The starting design is a 72-residue minibinder that lays two helices against its target, a Suppressor of fused-like domain-containing protein from the Terrabacteria group.

Target sequence: MTDNKTKGGQDIIRSTPEERGWVIPEQDSEIREAVEAHVERFLGPSSSVWHEIVSDLVHIDVYKFEPTPERPFLTLVTSGMSDLPMTVPEGMEGAARAELLICLPPEWPLGQLGDSTTQGELADFNNYWPIQTLKFLARLPHQNRTWLGWGHSIPLGDSENPIANTDFIGCVIGPAITMPDEFVGLEIGDKVVWFYAIYPVFPEEMQFKIDTPNGGDALFELFEQAGVSELVDVNRKNVCL

Starting binder sequence: MMTLFEVLFRLERIIEIIEFSDKVSEKLKEEYIDLYIQLMKAMENDDEADYDKFKDYIDKLMDLSKEIKEEL

The predicted pose of the binder on its target:
Amino acid sequence: MTDNKTKGGQDIIRSTPEERGWVIPEQDSEIREAVEAHVERFLGPSSSVWHEIVSDLVHIDVYKFEPTPERPFLTLVTSGMSDLPMTVPEGMEGAARAELLICLPPEWPLGQLGDSTTQGELADFNNYWPIQTLKFLARLPHQNRTWLGWGHSIPLGDSENPIANTDFIGCVIGPAITMPDEFVGLEIGDKVVWFYAIYPVFPEEMQFKIDTPNGGDALFELFEQAGVSELVDVNRKNVCL
Amino acid sequence: MMTLFEVLFRLERIIEIIEFSDKVSEKLKEEYIDLYIQLMKAMENDDEADYDKFKDYIDKLMDLSKEIKEEL
């Protein structure tokens, strides 16, 4: 018996549990291997990884890098976001591929290698939201057929519903200022993968950025003056108060 | 009220539970994953990620989450 539907709609295709298994997203092993090697060259070997279990469009992993004397904080970096080019404006094809990072205080409660994210410190959204932010933003441009680049702002909540137990309500995509210049762009043949940092922001900072001509430049100038970097500090100065 | 951002965190937690549990029935695992995939695909086809637009999917997934937790 052929499994092709004949003219006239004879059979309904029946799915089985195996046929409806896990979604397998598009992957590019050359890009993923190059990204992972690039990150390891600058940050050393990762100490752990959060593998995405069910993936749509891309398979996002988050790699953890332990503090060092030169970088006395945690660094989290995505892999898989750049496996698929983002939808960029005509003429901006060089901006089509990116990965994201965020840095956390060394004491941020991320649990231990092998811990369940459902029963340990990461079962608490007050601890997990940086990982969730990375995964959410890495998928967002693919879901919405758009792109993320330096200076883009993404609301995630509002003043009544901030991110977890913080006063942050969204993010701005910005420079990885704790990294050397050689890190921020990875050339792979005729492609470039850009590494951007996530900057959680307060409501007033988001509004200032939106209302101000060249608001991304203006906001990051205020951050520089205040010593704000990609290292998250939930108690940092709100630079727009 | 929860944002979609926080809701997705809660839904993903259940994915991890069912991936590593031998106590949850295969039928219930399959129902949850199928509906979760449908939600992800619906978000793909909508330019705005709004909780109200996806409420029916989310409510069903929350109900299944309760059933899953009862089997643990």
């Amino acid at each position: 018996m052929t499994d092709n539907k004949t003219k006239g709609g004879q059979d309904i295709i029946r799915s089985t549990p195996e046929e409806r298994g896990w979604v397998i997203p598009e992957q590019d092993s050359e890009i993923r291997e190059a990204v992972e090697a690039h990150v390891e060259r600058f940050l050393g070997p990762s100490s752990s990884v959060w593998h995405e279990i069910v993936s749509d469009l891309v398979h996002i992993d988050v790699y953890k890098f332990e503090p060092t004397p030169e970088r006395p904080f945690l660094t989290l970096v995505t892999s898989g976001m750049s496996d698929l080019p983002m939808t960029v404006p005509e003429g901006m094809e060089g901006a089509a591929r990116a990965e994201l990072l965020i840095c956390l205080p060394p004491e941020w409660p991320l649990g231990q290698l092998g811990d369940s994210t459902t029963q340990g410190e990461l079962a608490d959204f007050n601890n997990y939201w940086p990982i969730q932010t990375l995964k959410f933003l890495a998928r967002l441009p693919h879901q919405n057929r758009t792109w993320l680049g330096w200076g883009h702002s993404i609301p995630l909540g509002d003043s009544e519903n901030p991110i977890a137990n913080t006063d942050f309500i969204g993010c701005v995509i910005g420079p990885a200022i704790t990294m050397p210049d050689e890190f921020v762009g990875l050339e792979i043949g005729d492609k470039v993968v850009w590494f951007y940092a996530i900057y959680p922001v307060f409501p007033e900072e988001m509004q200032f950025k939106i209302d101000t001509p060249n608001g991304g430049d203006a906001l990051f100038e205020l951050f520089e003056q205040a010593g704000v970097s990609e290292l998250v500090d939930v108690n940092r100065k709100n630079v727009c108060l | 009220m929860m944002t979609l951002f926080e809701v997705l965190f809660r839904l993903e937690r259940i994915i991890e539970i069912i991936e590593f549990s031998d106590k949850v029935s295969e039928k219930l695992k399959e129902e949850y994953i199928d509906l979760y995939i449908q939600l992800m695909k619906a978000m793909e086809n909508d330019d705005e990620a709004d909780y109200d637009k996806f409420k029916d999917y989310i409510d069903k997934l929350m109900d299944l989450s309760k059933e899953i937790k009862e089997e643990l």

On the binder's first helix, Phe5, Leu8 and Phe9 meet a largely aromatic target surface that includes Phe125, Tyr128 and Phe136. Further along, binder Glu12 forms a salt bridge with target Lys135, and binder Ile15 rests against target Ile53 and Val54. The second helix and the loop after it run past target Trp22, Val54, Asp56 and Gln143.

Every structure and binding outcome here is computed, and none comes from measurement. Each design is made from, and compared with, the best one so far, called the reference.

## Design 1: Glu19→His

Binder Glu19, on the first helix, lies against target Ile53. Glu19→His is predicted to leave binding about as it is. Histidine keeps the Ile53 contact, which suggests that this contact does not need a negative charge. The starting design remains the reference.

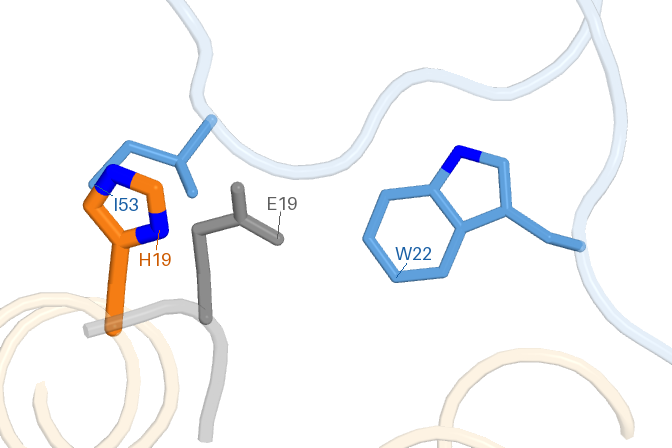
Glu19→His beside target Trp22 and Ile53, with the old side chain in gray, the new one in orange and target residues in blue. In every panel, a dashed line is a polar contact in that particular model; a bond that most other predictions lack is treated as absent in the text.

## Design 2: Asn45→Arg

Binder Asn45, in the loop after the second helix, only grazes target Arg145. Carrying Asn45→Arg, the binder is expected to bind much like the reference. The new arginine is just as peripheral, perhaps too much so for the two positive charges to repel appreciably. The mutation is not kept.

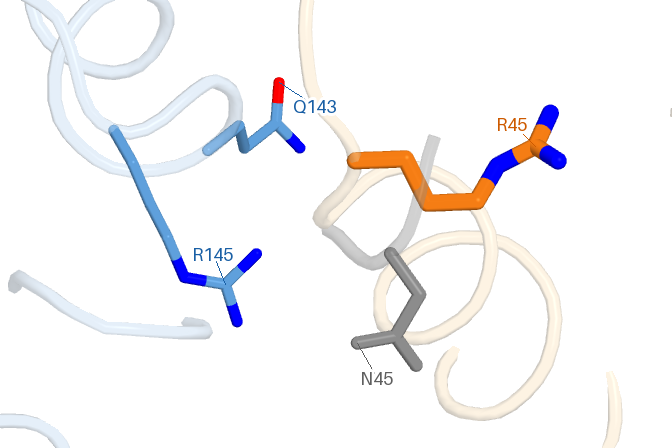
Asn45→Arg near target Gln143 and Arg145, with the old binder superimposed on the new pose.

## Design 3: Thr3→Met

Binder Thr3, just before the first helix, brushes target Leu156, Gly157 and Asn161. Introduced into this binder, Thr3→Met is a neutral change for predicted binding. Methionine finds no lasting partner, although binder Phe9 gains a contact with target Gln132. A larger nonpolar side chain probably offers little unless it is buried, and threonine stays.

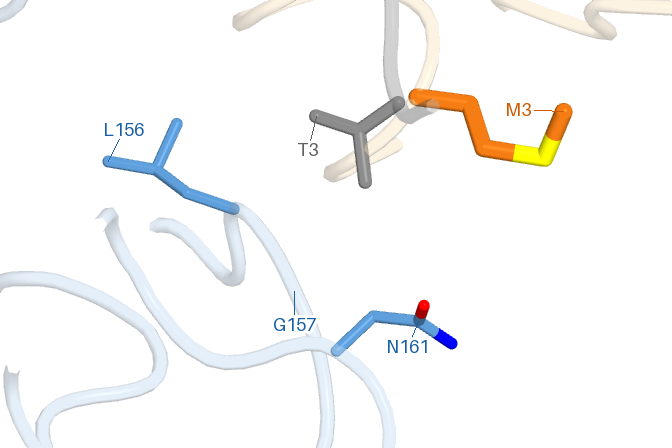
Thr3→Met with target Leu156, Gly157 and Asn161.

## Design 4: Glu44→Arg

Binder Glu44, just past the second helix, touches target Leu57, makes a backbone hydrogen bond to target Arg145 and sits close to the similarly charged target Asp56. The computed effect of Glu44→Arg on binding is favorable. Arginine keeps the Leu57 contact and forms a salt bridge with Asp56, while the hydrogen bond from this position disappears. Turning a repulsion into an attraction is the likely source of the gain. This design becomes the reference.

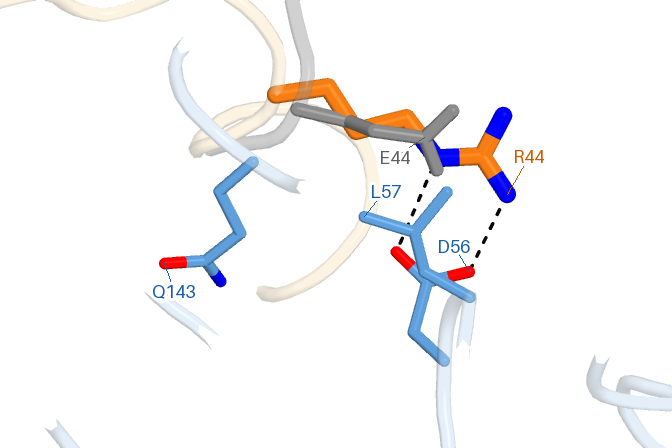
Glu44→Arg with target Asp56, Leu57 and Gln143.

## Design 5: Ile33→Val and Met40→Lys

On the binder's second helix, Ile33 touches target Trp22, and Met40 lies against target Asp56 and Arg139. Together, Ile33→Val and Met40→Lys are predicted to weaken binding. Valine still reaches Trp22 and lysine still meets Asp56, but the lysine's charge now sits near Arg139. Elsewhere, binder Arg13 loses its contacts with target Tyr128. Charge repulsion may be responsible, though the smaller valine could also contribute, and neither mutation is tested alone. Both are dropped.

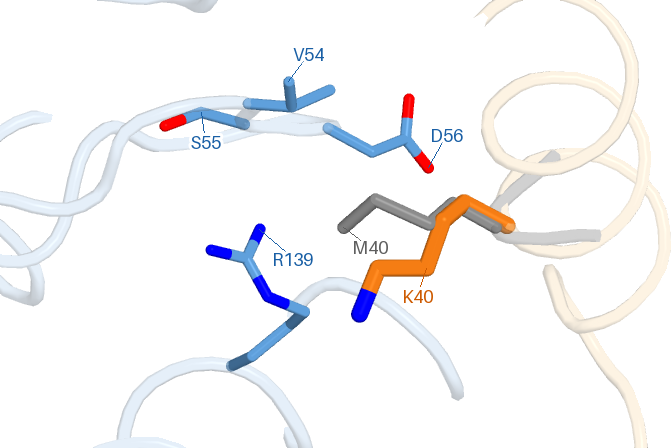
Met40→Lys with target Val54, Ser55, Asp56 and Arg139.

## Design 6: Asn45→Asp

In the current reference, binder Asn45 hydrogen-bonds to target Arg145, and its backbone pairs with that of target Gln143. With Asn45→Asp, the binder is modelled as binding about as well as the reference. Aspartate preserves the backbone bond and makes a salt bridge with Arg145, while binder Arg13 loses a hydrogen bond to target Tyr128. The new charge pair may be worth little more than the hydrogen bond it replaces. Asparagine is retained.

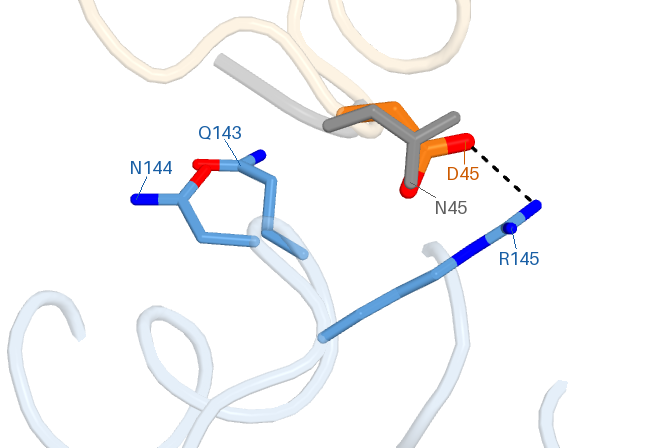
Asn45→Asp with target Gln143, Asn144 and Arg145.

## Design 7: Phe5→Lys

Binder Phe5, early in the first helix, sits among target Phe125, Gln132, Thr133, Phe136 and Leu156. Phe5→Lys is a severe setback for predicted binding. The binder can no longer be placed reliably on the target, so the lysine's contacts are unknown. A plausible cause is the cost of taking a charged group out of water and into a mostly nonpolar pocket. The mutation is discarded.

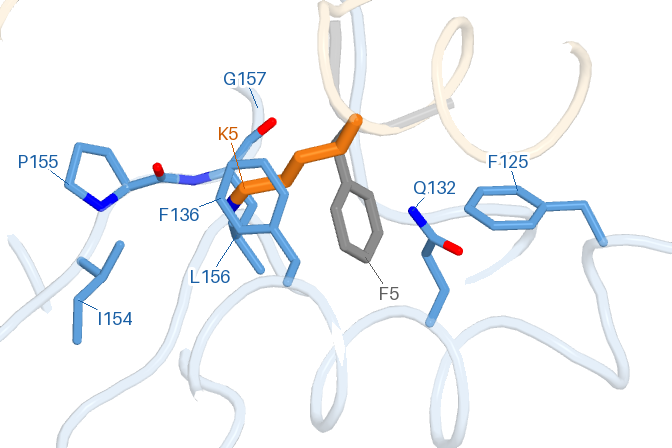
Phe5→Lys, superimposed on the earlier design's pose, with target residues including Phe125, Gln132, Phe136 and Leu156.

## Design 8: Glu19→His and Phe20→Glu

In the reference, binder Glu19 touches target Ile53 and forms a salt bridge with target Arg20, while binder Phe20 only skims Ile53. The combined effect of Glu19→His and Phe20→Glu on predicted binding is favorable. His19 keeps the Ile53 contact without the salt bridge, and Glu20 has no regular partner. Binder Arg13 moves away from target Thr118 and the like-charged Lys135, and binder Glu16 leaves target Thr117.

These contacts do not readily explain the gain. Glu19→His was neutral in the starting design, which points toward Phe20→Glu or the combination, but Phe20→Glu is not tested alone. Both mutations pass into the new reference.

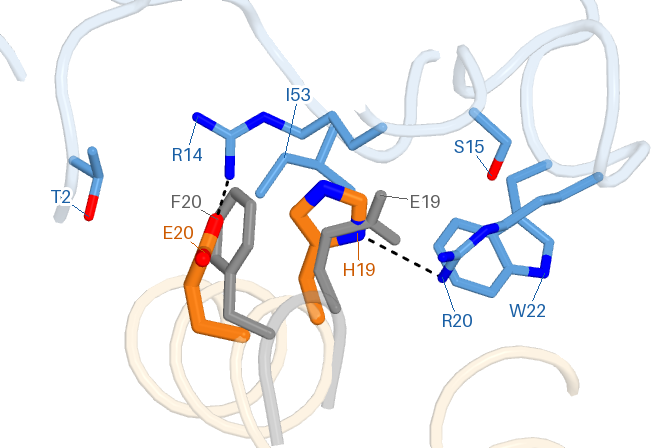
Glu19→His and Phe20→Glu with target residues including Arg14, Arg20, Trp22 and Ile53.

## Design 9: Phe5→Leu

Binder Phe5 still occupies the pocket formed by target Phe125, Gln132, Thr133, Phe136 and Leu156. Phe5→Leu is predicted to strengthen binding. Leucine keeps all these neighbors except Leu156. In addition, binder Leu4 now reaches target Phe136, and binder Glu12 hydrogen-bonds to target Gln132. A smaller side chain that is still hydrophobic may fill the pocket while letting the helix settle more comfortably. This design becomes the reference.

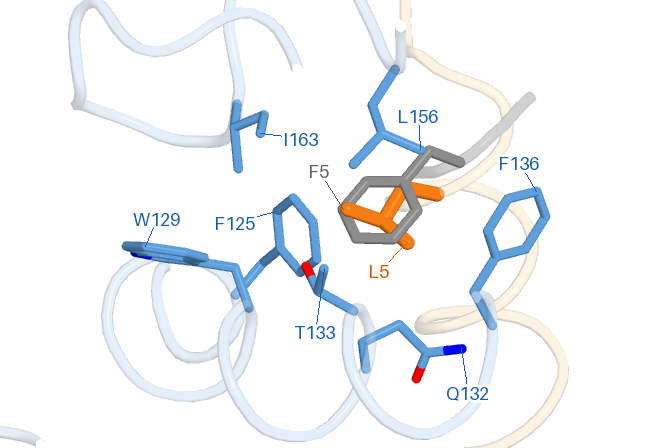
Phe5→Leu among target residues including Phe125, Gln132, Thr133, Phe136 and Leu156.

## Design 10: Arg13→Thr

Binder Arg13, on the first helix, has no persistent target contact in this reference. Carrying Arg13→Thr, the binder is expected to bind about equally well. Threonine also makes no lasting contact, and binder Leu4 slips off target Phe136. Position 13 appears to contribute little in this pose, and the reference stands.

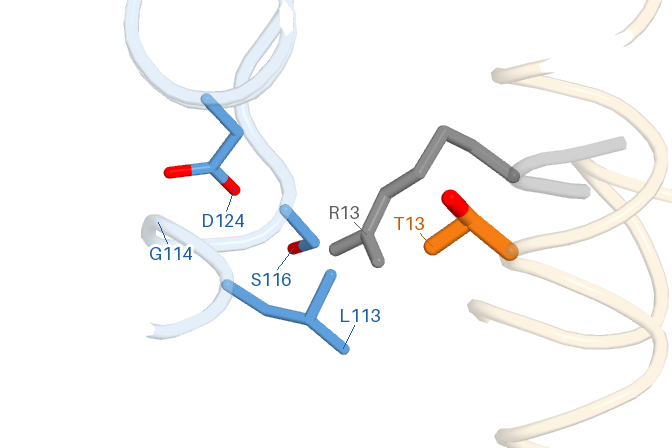
Arg13→Thr with target Leu113, Gly114, Ser116 and Asp124.

## Design 11: Ala49→Asn

Binder Ala49 lies in a loop and does not engage the target. Ala49→Asn is a neutral change for computed binding. Asparagine likewise stays clear, so its amide presumably has no target group to bond with. It is not carried forward.

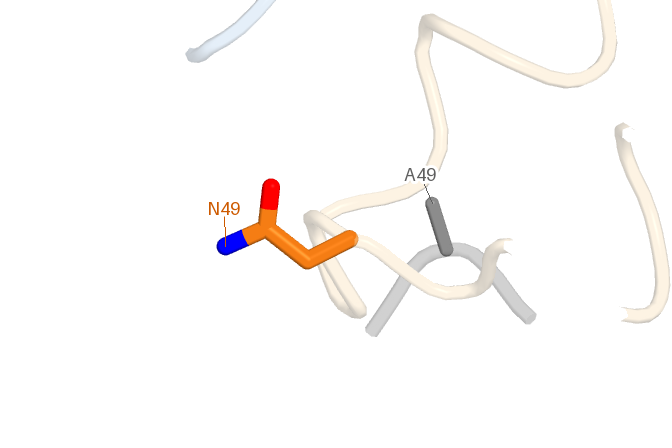
Ala49→Asn, with the old binder superimposed on the new pose and no target residue near enough to draw.

## Design 12: Glu30→Gln

Binder Glu30, on the second helix, has no stable partner on the target. The predicted effect of Glu30→Gln on binding is neutral. Glutamine finds none either, so the charge removed is probably too distant to matter. The reference is unchanged.

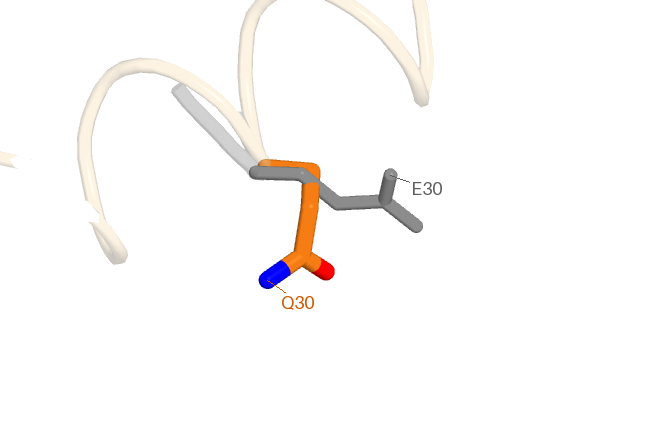
Glu30→Gln, with no target residue close enough to show.

## Design 13: Met43→Gln

Binder Met43, at the end of the second helix, leans on target Gln143. Met43→Gln leaves modelled binding essentially as it is. Glutamine hydrogen-bonds to Gln143, and binder Met40 gains contacts with target Val54, Ser55 and Arg139, but binder Glu12 loses its bond to target Gln132. The gains and losses may cancel, and methionine stays.

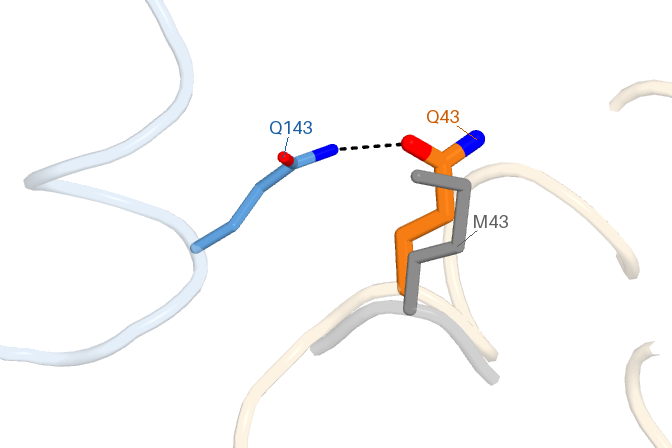
Met43→Gln beside target Gln143.

## Design 14: Leu8→Tyr

Binder Leu8, on the first helix, rests against target Phe136. With Leu8→Tyr, the binder is predicted to bind worse than the reference. Tyrosine still touches Phe136, but the binder shifts on the target. The larger, hydroxyl-bearing ring probably does not fit the space that leucine occupies. The mutation is dropped.

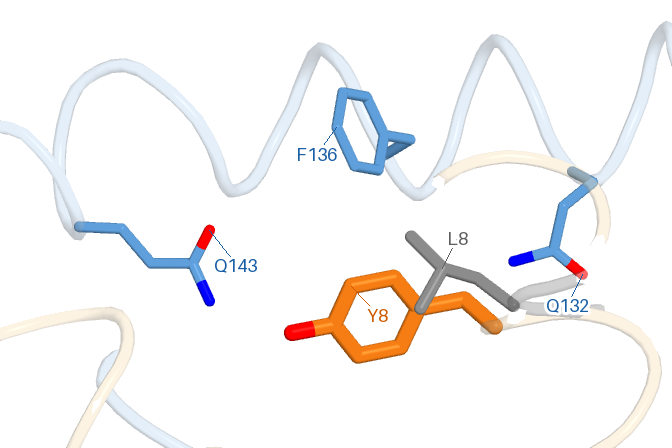
Leu8→Tyr with target Gln132, Phe136 and Gln143.

## Design 15: Ile37→Leu and Ala49→Asn

Binder Ile37, on the second helix, contacts target Trp22 and Val54, while binder Ala49 lies off the interface. Introduced together, Ile37→Leu and Ala49→Asn are neutral for predicted binding. Leucine keeps Val54 but loses Trp22, and Asn49 remains unengaged. Binder Arg13 approaches target Tyr128 and the like-charged Lys135, and binder Glu16 meets target Thr118. The exchange of similar hydrophobic side chains seems tolerated, but neither mutation is kept.

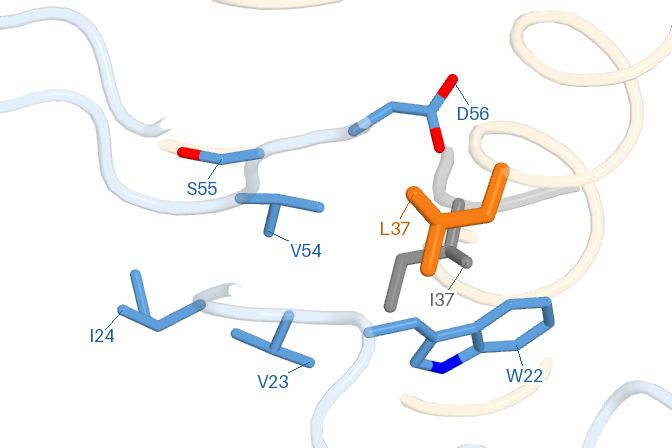
Ile37→Leu with target residues including Trp22, Val23, Val54 and Asp56.

## Design 16: Glu30→Gln and Ala49→Asn

Neither Glu30 nor Ala49 of the binder holds a target contact in the reference. The computed effect of combining Glu30→Gln with Ala49→Asn is neutral, as it is for each alone. The pose shifts: Gln30 hydrogen-bonds to target Arg20, Asn49 grazes target Phe136 and Leu140, and binder Leu4 loses its contact with that same Phe136. The rearrangement apparently trades contacts without a net benefit, and the reference stands.

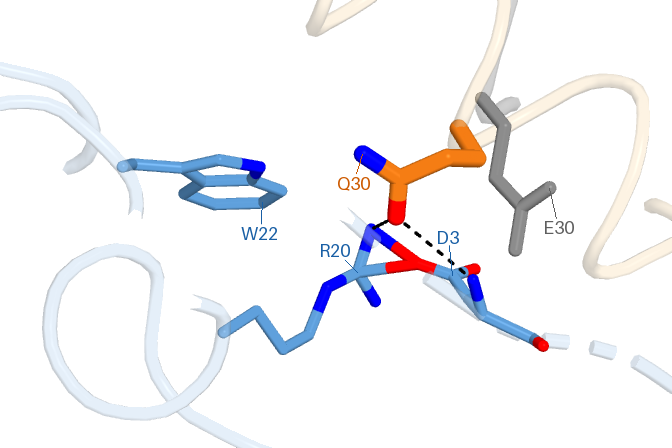
Glu30→Gln with target Asp3, Arg20 and Trp22.

## Design 17: Leu5→Ser

Binder Leu5 contacts target Phe125, Gln132, Thr133 and Phe136. Leu5→Ser is predicted to weaken binding. Serine reaches only Phe136, and the binder moves. Binder Thr3 leaves target Asn161 and binder Glu12 loses its hydrogen bond to target Gln132, although binder Arg13 gains one to target Thr117. Serine is probably too small and polar to fill the pocket, so leucine is retained.

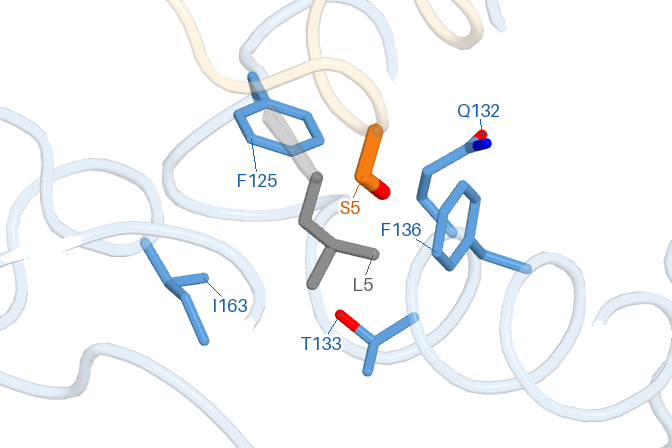
Leu5→Ser with target Phe125, Gln132, Thr133, Phe136 and Ile163.

## The resulting binder

Design 9 is the best overall. It carries Phe5→Leu, Glu19→His, Phe20→Glu and Glu44→Arg, has a confidently modelled interface, and is predicted to bind far better than the starting design.

Final binder sequence: MMTLLEVLFRLERIIEIIHESDKVSEKLKEEYIDLYIQLMKAMRNDDEADYDKFKDYIDKLMDLSKEIKEEL

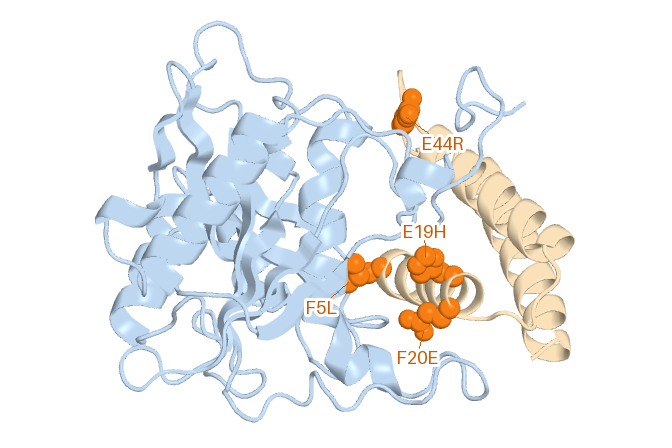
The final complex, with the target in pale blue, the binder in pale orange and the side chains that differ from the start as orange spheres.

## What the target favors

The predictions favor a hydrophobic anchor at binder position 5, in the pocket lined by target Phe125, Gln132, Thr133 and Phe136. Leucine does better there than phenylalanine, serine does worse than leucine, and lysine does far worse than phenylalanine. At binder position 8, against target Phe136, leucine is preferred to the bulkier tyrosine. Binder Phe9 and Ile15 extend this nonpolar face, and binder Glu12 pairs with target Lys135, though none of these three is varied.

On the other side of the interface, the predictions favor arginine over glutamate at binder position 44, facing target Asp56. Binder Ile33, Tyr36 and Ile37 cover target Trp22 and Val54, and binder Ile33 with Met40 is preferred to valine with lysine. Binder His19 and Glu20 are favored as a pair, for reasons the contacts leave unclear.

The substitutions tried at binder positions 3, 13, 30, 43, 45 and 49 make little predicted difference, even when they add a hydrogen bond or salt bridge. The features to avoid, by these predictions, are a charged or small polar residue in the anchor pocket, extra bulk beside it, and a like charge facing target Asp56 or, less certainly, target Arg139.